# Mutating a minibinder against a Clostridiaceae metal-dependent transcriptional regulator

The target is a metal-dependent transcriptional regulator from Clostridiaceae, possibly a single domain of it.

Target sequence: MHNIVDSSENYLEAIYRIKLNQQCVRSIDVANFLDLSKASVSRAMKKLKDSKLIDINNDAFIELTEEGKKIATSIYEKHMFLRQFFIKIGVDEAVADKDACKVEHVISEESFEKMKKYFNP

Starting binder sequence: GLSEEERREYERIFARLYRAGREEMRRRGASPEKFEVFELWMRIFLLIAENFKSPEEFERILKSFIREMLN

Folding the sequences together gives this model.
Amino acid sequence: MHNIVDSSENYLEAIYRIKLNQQCVRSIDVANFLDLSKASVSRAMKKLKDSKLIDINNDAFIELTEEGKKIATSIYEKHMFLRQFFIKIGVDEAVADKDACKVEHVISEESFEKMKKYFNP
Amino acid sequence: GLSEEERREYERIFARLYRAGREEMRRRGASPEKFEVFELWMRIFLLIAENFKSPEEFERILKSFIREMLN
Repeated sequence: MHNIVDSSENYLEAIYRIKLNQQCVRSIDVANFLDLSKASVSRAMKKLKDSKLIDINNDAFIELTEEGKKIATSIYEKHMFLRQFFIKIGVDEAVADKDACKVEHVISEESFEKMKKYFNP
Repeated sequence: GLSEEERREYERIFARLYRAGREEMRRRGASPEKFEVFELWMRIFLLIAENFKSPEEFERILKSFIREMLN
């Protein structure tokens, strides 16, 4: 079975979103948020740390690096815009969130800026 | 996923509304940029088509989008 875990962007966004509601984030929080196994998340966190997109302190708390936060906030902006737009045109809230998650990773910054220009949330 | 019959119904709805949207934008003198944005969004709707509960809902949402695009 293929690992259904999305790109590094999906993990970084998850960490950022969890931090909006919690001061401390551990791998288990990410696993619960993304509905993934602890083993899969542990491997992903190691990869992100090796890539210098996160730090993991002595208490096992995950922190975004400056570069990791830059990526996470970029994706989160796309998520919020897409979600709000889908809701505006009549998509149910839960479906809109799922659709935004699917789309946010496949649109370029250039395309996103054009989309924002023509539509207000 | 979707059955073969359901997929074909989604495709028919998509094609009809795609043509209708392009024709209306052409009639209103829409800019090349507006056509580009329309094309981008239509590809996105095709990407998420499987998440709609029914072909009727898909059609309703696409019509709502086209209305926003023409606003």

Every structure and effect on binding described here comes from a prediction model, so each is a plausible estimate rather than a measurement.

## Binder helices 2 and 3 and their connecting loop

In the Asn51Ile, Ser64His, Glu68Phe mutant, the predicted interaction with the target is greatly weakened. In the parent, Asn51 on helix 2 hydrogen-bonds to target Asp99. On helix 3, Ser64 hydrogen-bonds to the backbone of target Ile89, and Glu68 forms a salt bridge with target Lys88. The mutant cannot be placed reliably, and with these polar sites changed together, no single mutation can take the blame.

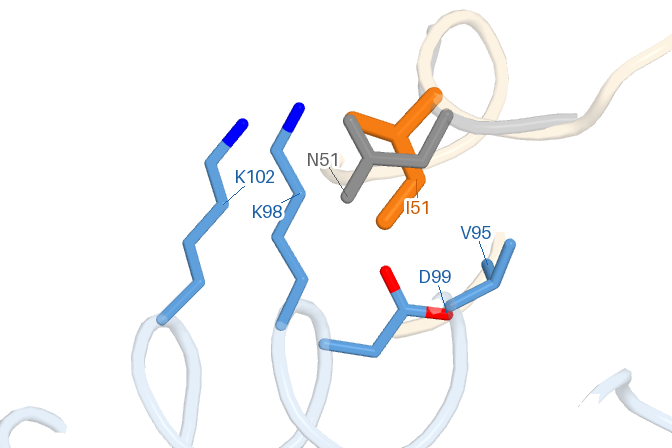
Asn51Ile overlaid on the parent's pose near target Lys98, Asp99 and Lys102, with the old side chain gray, the new one orange and target residues blue. The close-ups each come from a single predicted structure, whose polar contacts are dashed; the text counts only contacts that most of the models share.

Lys34Glu, Leu40Phe and Leu47Arg, all on helix 2, send predicted binding far below the parent's. The original side chains rest against target Tyr118, Ser111 and Met115, and Lys102, respectively, and no dependable pose survives their replacement. An arginine beside target Lys102 could be repelled, but that effect is not isolated here.

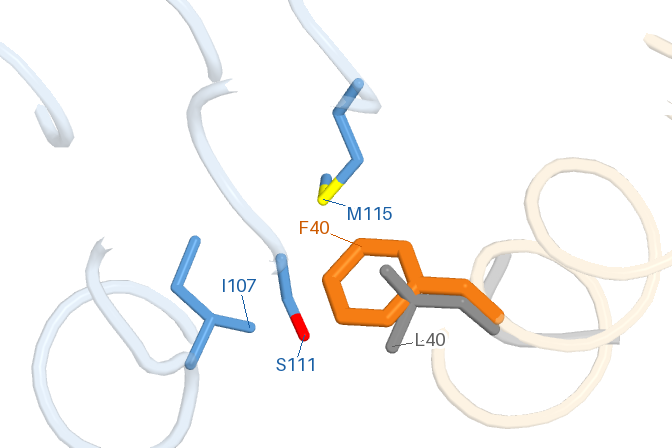
Leu40Phe overlaid on the parent's pose, with target Ile107, Ser111 and Met115.

Following Lys53Arg, the binder is expected to bind about as strongly as before. The loop lysine has no lasting partner on the target, whereas arginine reaches target Asp92. This new salt bridge apparently adds little, and the starting design remains the parent.

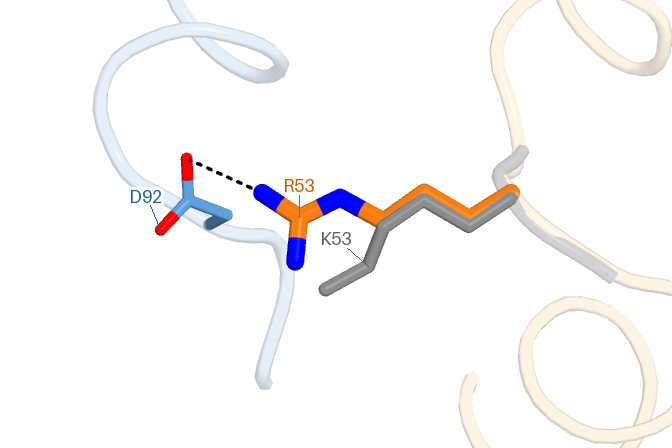
Lys53Arg with target Asp92.

## The start of binder helix 2

Given Glu33Arg, the model expects sharply diminished binding. Binder Glu33 pairs with target Lys117 and lies against Tyr118, while the mutant has no trustworthy pose. Reversing the charge probably turns attraction into repulsion on this lysine-rich stretch of the target.

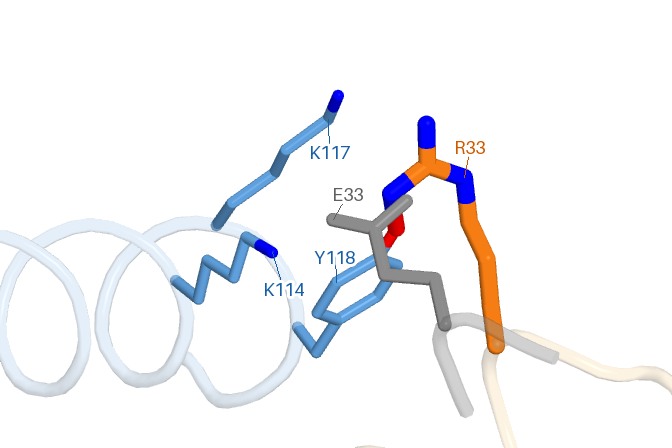
Glu33Arg with target Lys114, Lys117 and Tyr118.

Glu36Phe, placed in the parent, appears from the prediction to be very unfavorable to binding. The glutamate both leans on target Lys114 and forms a salt bridge with it. With phenylalanine the pose becomes uncertain, which could reflect either the missing charge or the added bulk.

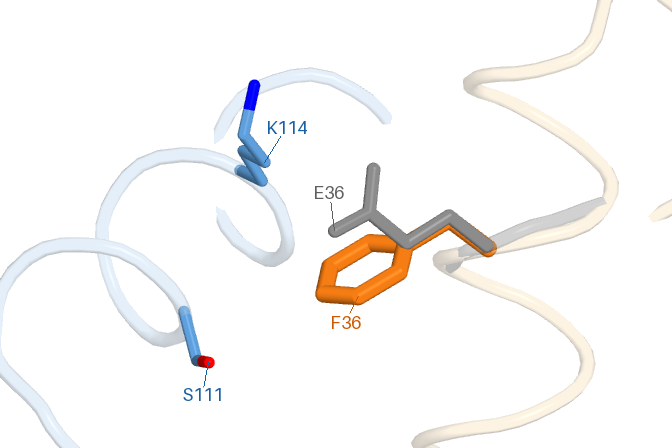
Glu36Phe with target Ser111 and Lys114.

If Glu36Ala is introduced instead, binding is again predicted to weaken greatly. Alanine makes no persistent contact, and although binder Glu33 picks up a salt bridge to target Lys114, that does not compensate. Since small and large neutral residues both fare badly, the acid itself is probably what matters.

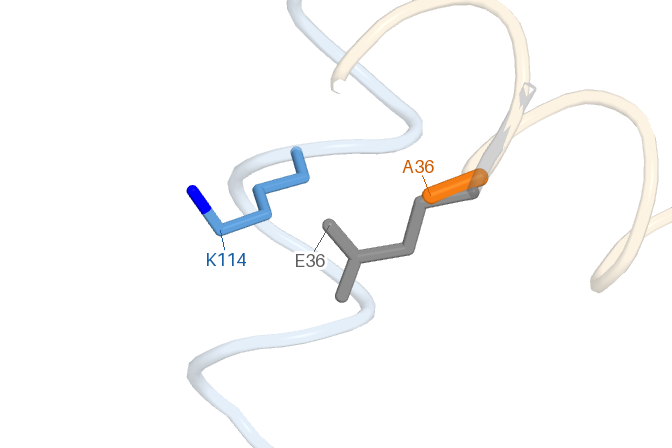
Glu36Ala with target Lys114.

In the Pro32Gly mutant, the modelled interaction is strengthened. Neither residue holds a contact with the target, but neighboring Glu33 now lies against target Lys114 and hydrogen-bonds to Tyr118. Binder Trp41, Phe65 and Glu68 meanwhile lose touch with target Phe119. Glycine may free the first turn of the helix to settle differently, and this mutant becomes the parent.

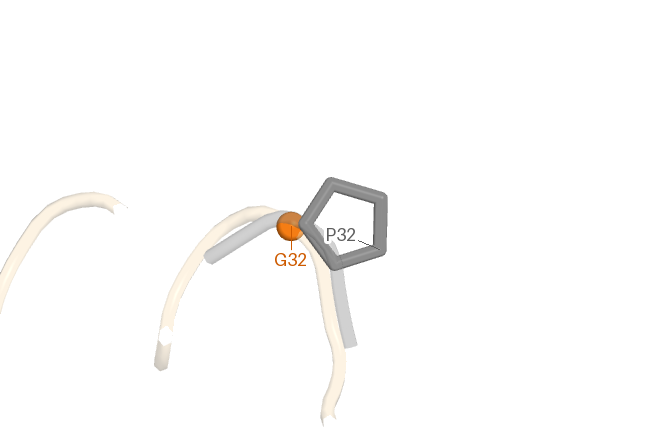
Pro32Gly, with no target residue near enough to draw.

Glu33His, Glu36Arg and Val37Lys together bring predicted binding far down from the new parent. They remove the acids paired with target Lys117 and Lys114, and put a charge where valine meets target Lys114, Met115 and Tyr118. The model cannot settle on a pose, plausibly because a positive patch now faces another.

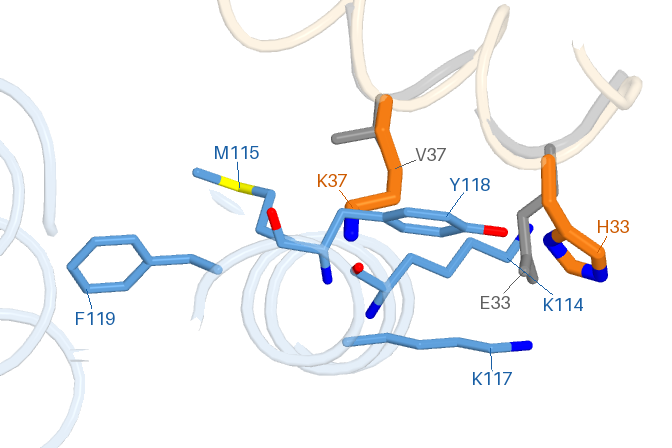
Glu33His and Val37Lys overlaid on the parent's pose, with target Lys114, Met115, Lys117, Tyr118 and Phe119.

## Around the target's last helix and Lys88

Following Leu40Asp, predicted binding is about as strong as before. Leucine sits against target Ser111 and Met115; aspartate keeps the methionine contact and hydrogen-bonds to the serine. Binder Ile44 gains contact with target Ile107, while Glu36 fits less closely against target Lys114. The site seems to accept either greasy or polar contact, and the parent keeps its leucine.

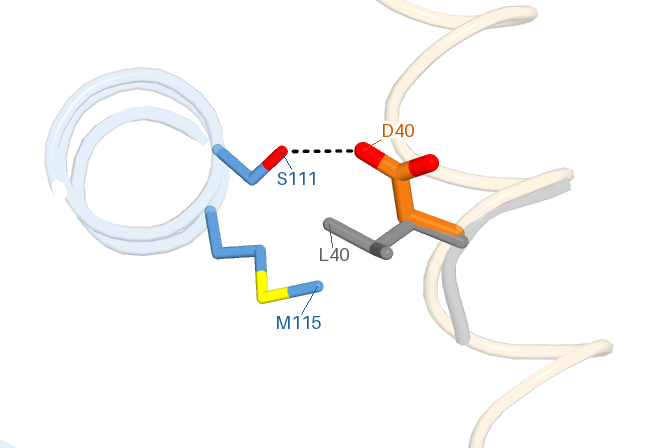
Leu40Asp with target Ser111 and Met115.

Given Glu68Met on helix 3, the model expects much diminished binding. Methionine touches target Lys88, Ile89 and Phe119, but gives up the salt bridge to Lys88, and binder Glu33 loses its hydrogen bond to target Tyr118. The extra nonpolar contact seems a poor trade for these polar interactions.

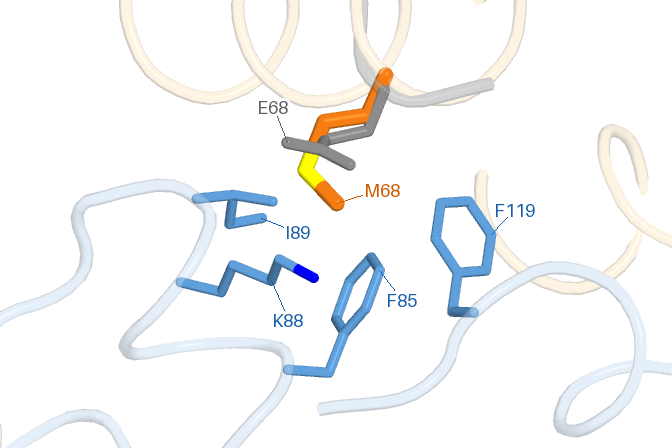
Glu68Met with target Phe85, Lys88, Ile89 and Phe119.

Glu33Asn also looks strongly unfavorable in the prediction. Shorter and neutral, asparagine cannot reproduce the glutamate's salt bridge to target Lys117, and the complex is no longer placed with confidence. So this position appears to need the acid, beyond simply avoiding a positive charge.

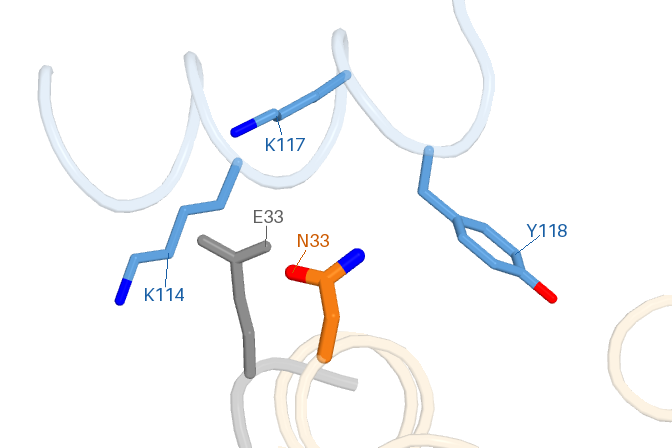
Glu33Asn with target Lys114, Lys117 and Tyr118.

If Val37Lys is introduced alone, binding is expected to weaken greatly. Valine nestles among target Lys114, Met115 and Tyr118, and the mutant has no reliable pose. A long, charged side chain probably suits neither that snug site nor the nearby target lysines.

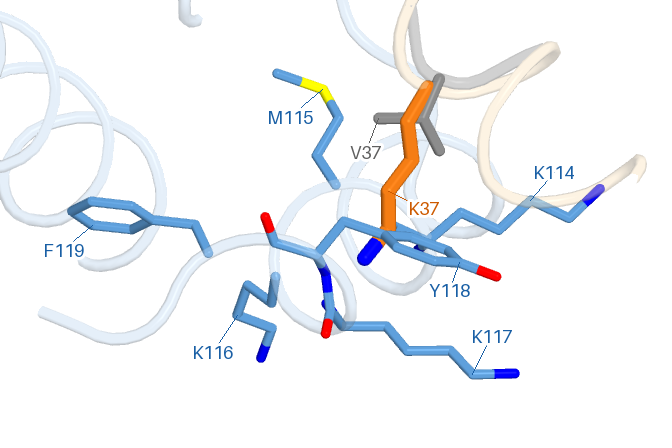
Val37Lys overlaid on the parent's pose, with target Lys114 through Phe119.

## The middle and far end of helix 2, with helix 3

In the Leu47Val mutant, the predicted interaction is weakened. Valine retains both leucine's contact with target Lys102 and the backbone hydrogen bond to it, so the local contacts do not explain the drop. Farther off, binder Leu40 parts from target Met115 and Glu33 shifts from target Lys114 toward Lys117, suggesting that the helix sits a little differently.

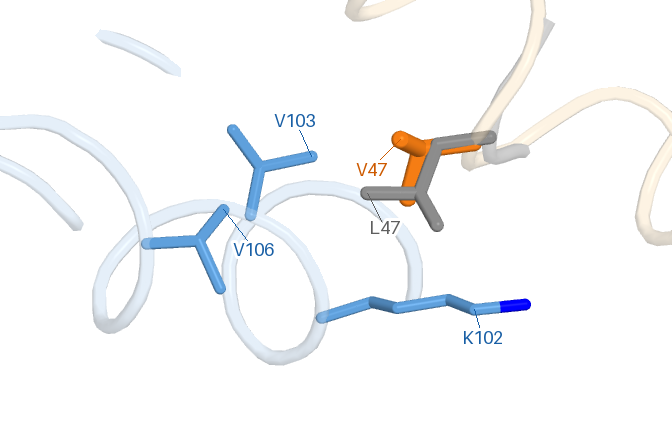
Leu47Val with target Lys102, Val103 and Val106.

Glu33Gln, Leu40Met and Ile44Tyr put predicted binding far below the parent's, with no credible pose. Glutamine removes the charge facing target Lys117, methionine alters the side chain at target Ser111 and Met115, and tyrosine may crowd isoleucine's site by target Phe86 and Val103. Their separate contributions cannot be told apart.

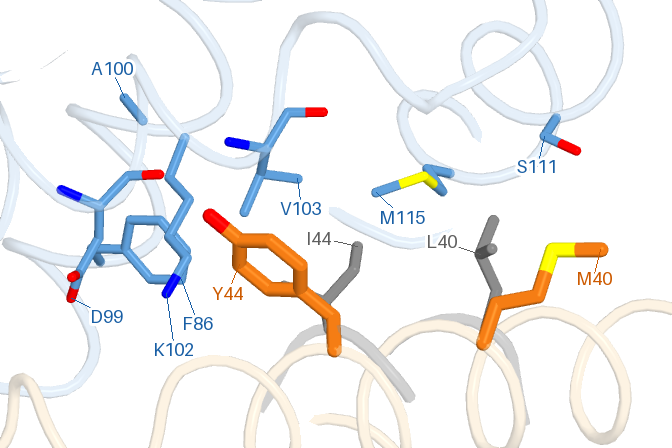
Ile44Tyr and Leu40Met overlaid on the parent's pose, with target residues including Phe86, Val103, Ser111 and Met115.

Following Leu47Ala, the binder is predicted to bind much more weakly. Alanine loses leucine's hold on target Lys102, and binder Glu36 lies less closely against target Lys114. The decline from leucine through valine to alanine suggests that side-chain size matters here.

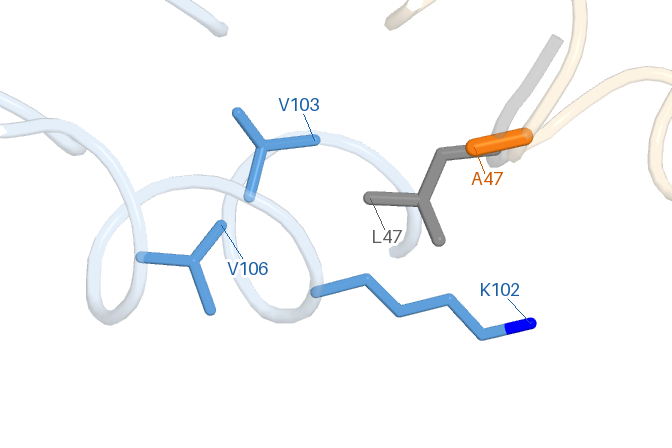
Leu47Ala with target Lys102, Val103 and Val106.

Given Phe45Leu, Ile48Val and Glu68Ile, the model expects greatly diminished binding. Leu45 keeps target Ile89 and adds Phe86, but Val48 and binder Trp41 both lose that phenylalanine. Ile68 trades the salt bridge with target Lys88 for nonpolar contact, as methionine did. Binder Phe52 and Phe65 gain contacts with target Val91 and Ile89, respectively, yet these apparently do not offset the losses, whose shares remain unresolved.

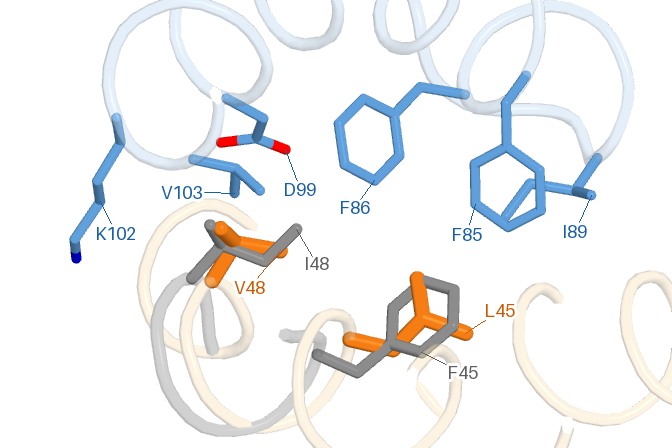
Ile48Val and Phe45Leu with target residues including Phe85, Phe86, Ile89 and Asp99.

Asn51Asp, Ser64Asn and Met69Phe, placed together in the parent, are predicted to favor binding. Asp51 exchanges the hydrogen bond to target Asp99 for salt bridges with target Lys98 and Lys102, despite lying near the like charge of Asp99. Binder Leu47 loses its backbone hydrogen bond to target Lys102. Asn64 preserves serine's bond to the backbone of target Ile89, and Phe69, like methionine, only grazes target Tyr118. The new salt bridges are a tempting explanation, but Asp51 is not tested alone, and the whole set is carried forward.

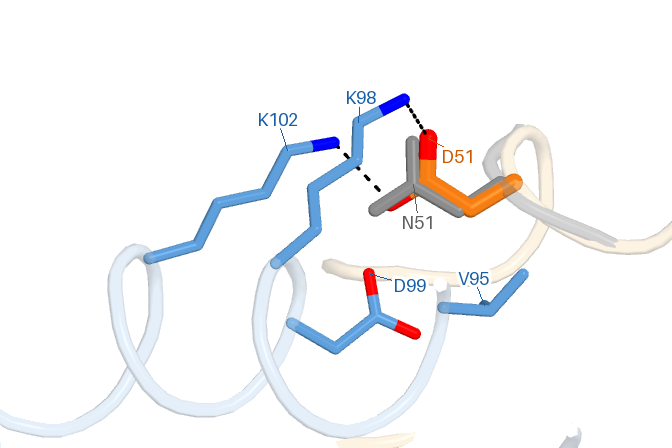
Asn51Asp with target Val95, Lys98, Asp99 and Lys102.

## The resulting complex

The best design overall carries Pro32Gly, Asn51Asp, Ser64Asn and Met69Phe. Its interface is modelled with confidence, and its predicted binding is far better than the starting design's.

Final binder sequence: GLSEEERREYERIFARLYRAGREEMRRRGASGEKFEVFELWMRIFLLIAEDFKSPEEFERILKNFIREFLN

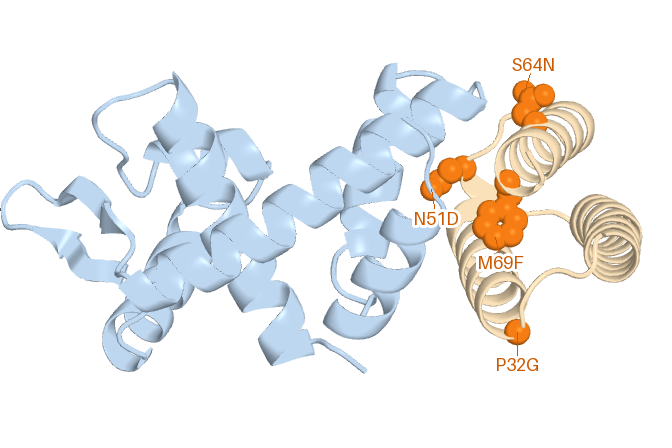
The whole final complex, with the target pale blue, the binder pale orange and side chains that differ from the start as orange spheres.

## What this target wants from a binder

The predictions favor a hydrophobic center bordered by acids. Binder Trp41, Ile44, Phe45, Ile48, Ile61 and Phe65 cover the patch around target Phe85, Phe86 and Ile89, though none is mutated alone. Binder position 37 favors a compact nonpolar residue. Position 47 prefers leucine to smaller ones, even though its direct contact fades in the final model.

At the border, the model favors binder glutamates at 33, 36 and 68, facing target Lys117, Lys114 and Lys88. Aspartate at 51, between target Lys98 and Lys102, and a hydrogen-bond donor at 64 fit this picture, although their individual worth is unknown. Glycine is preferred to proline at 32, while position 40 tolerates aspartate and position 53 arginine.

The changes to avoid, by these predictions, are positive charges facing the target's last helix, shrinking binder Leu47, and replacing those glutamates with neutral residues, even ones that add nonpolar contact.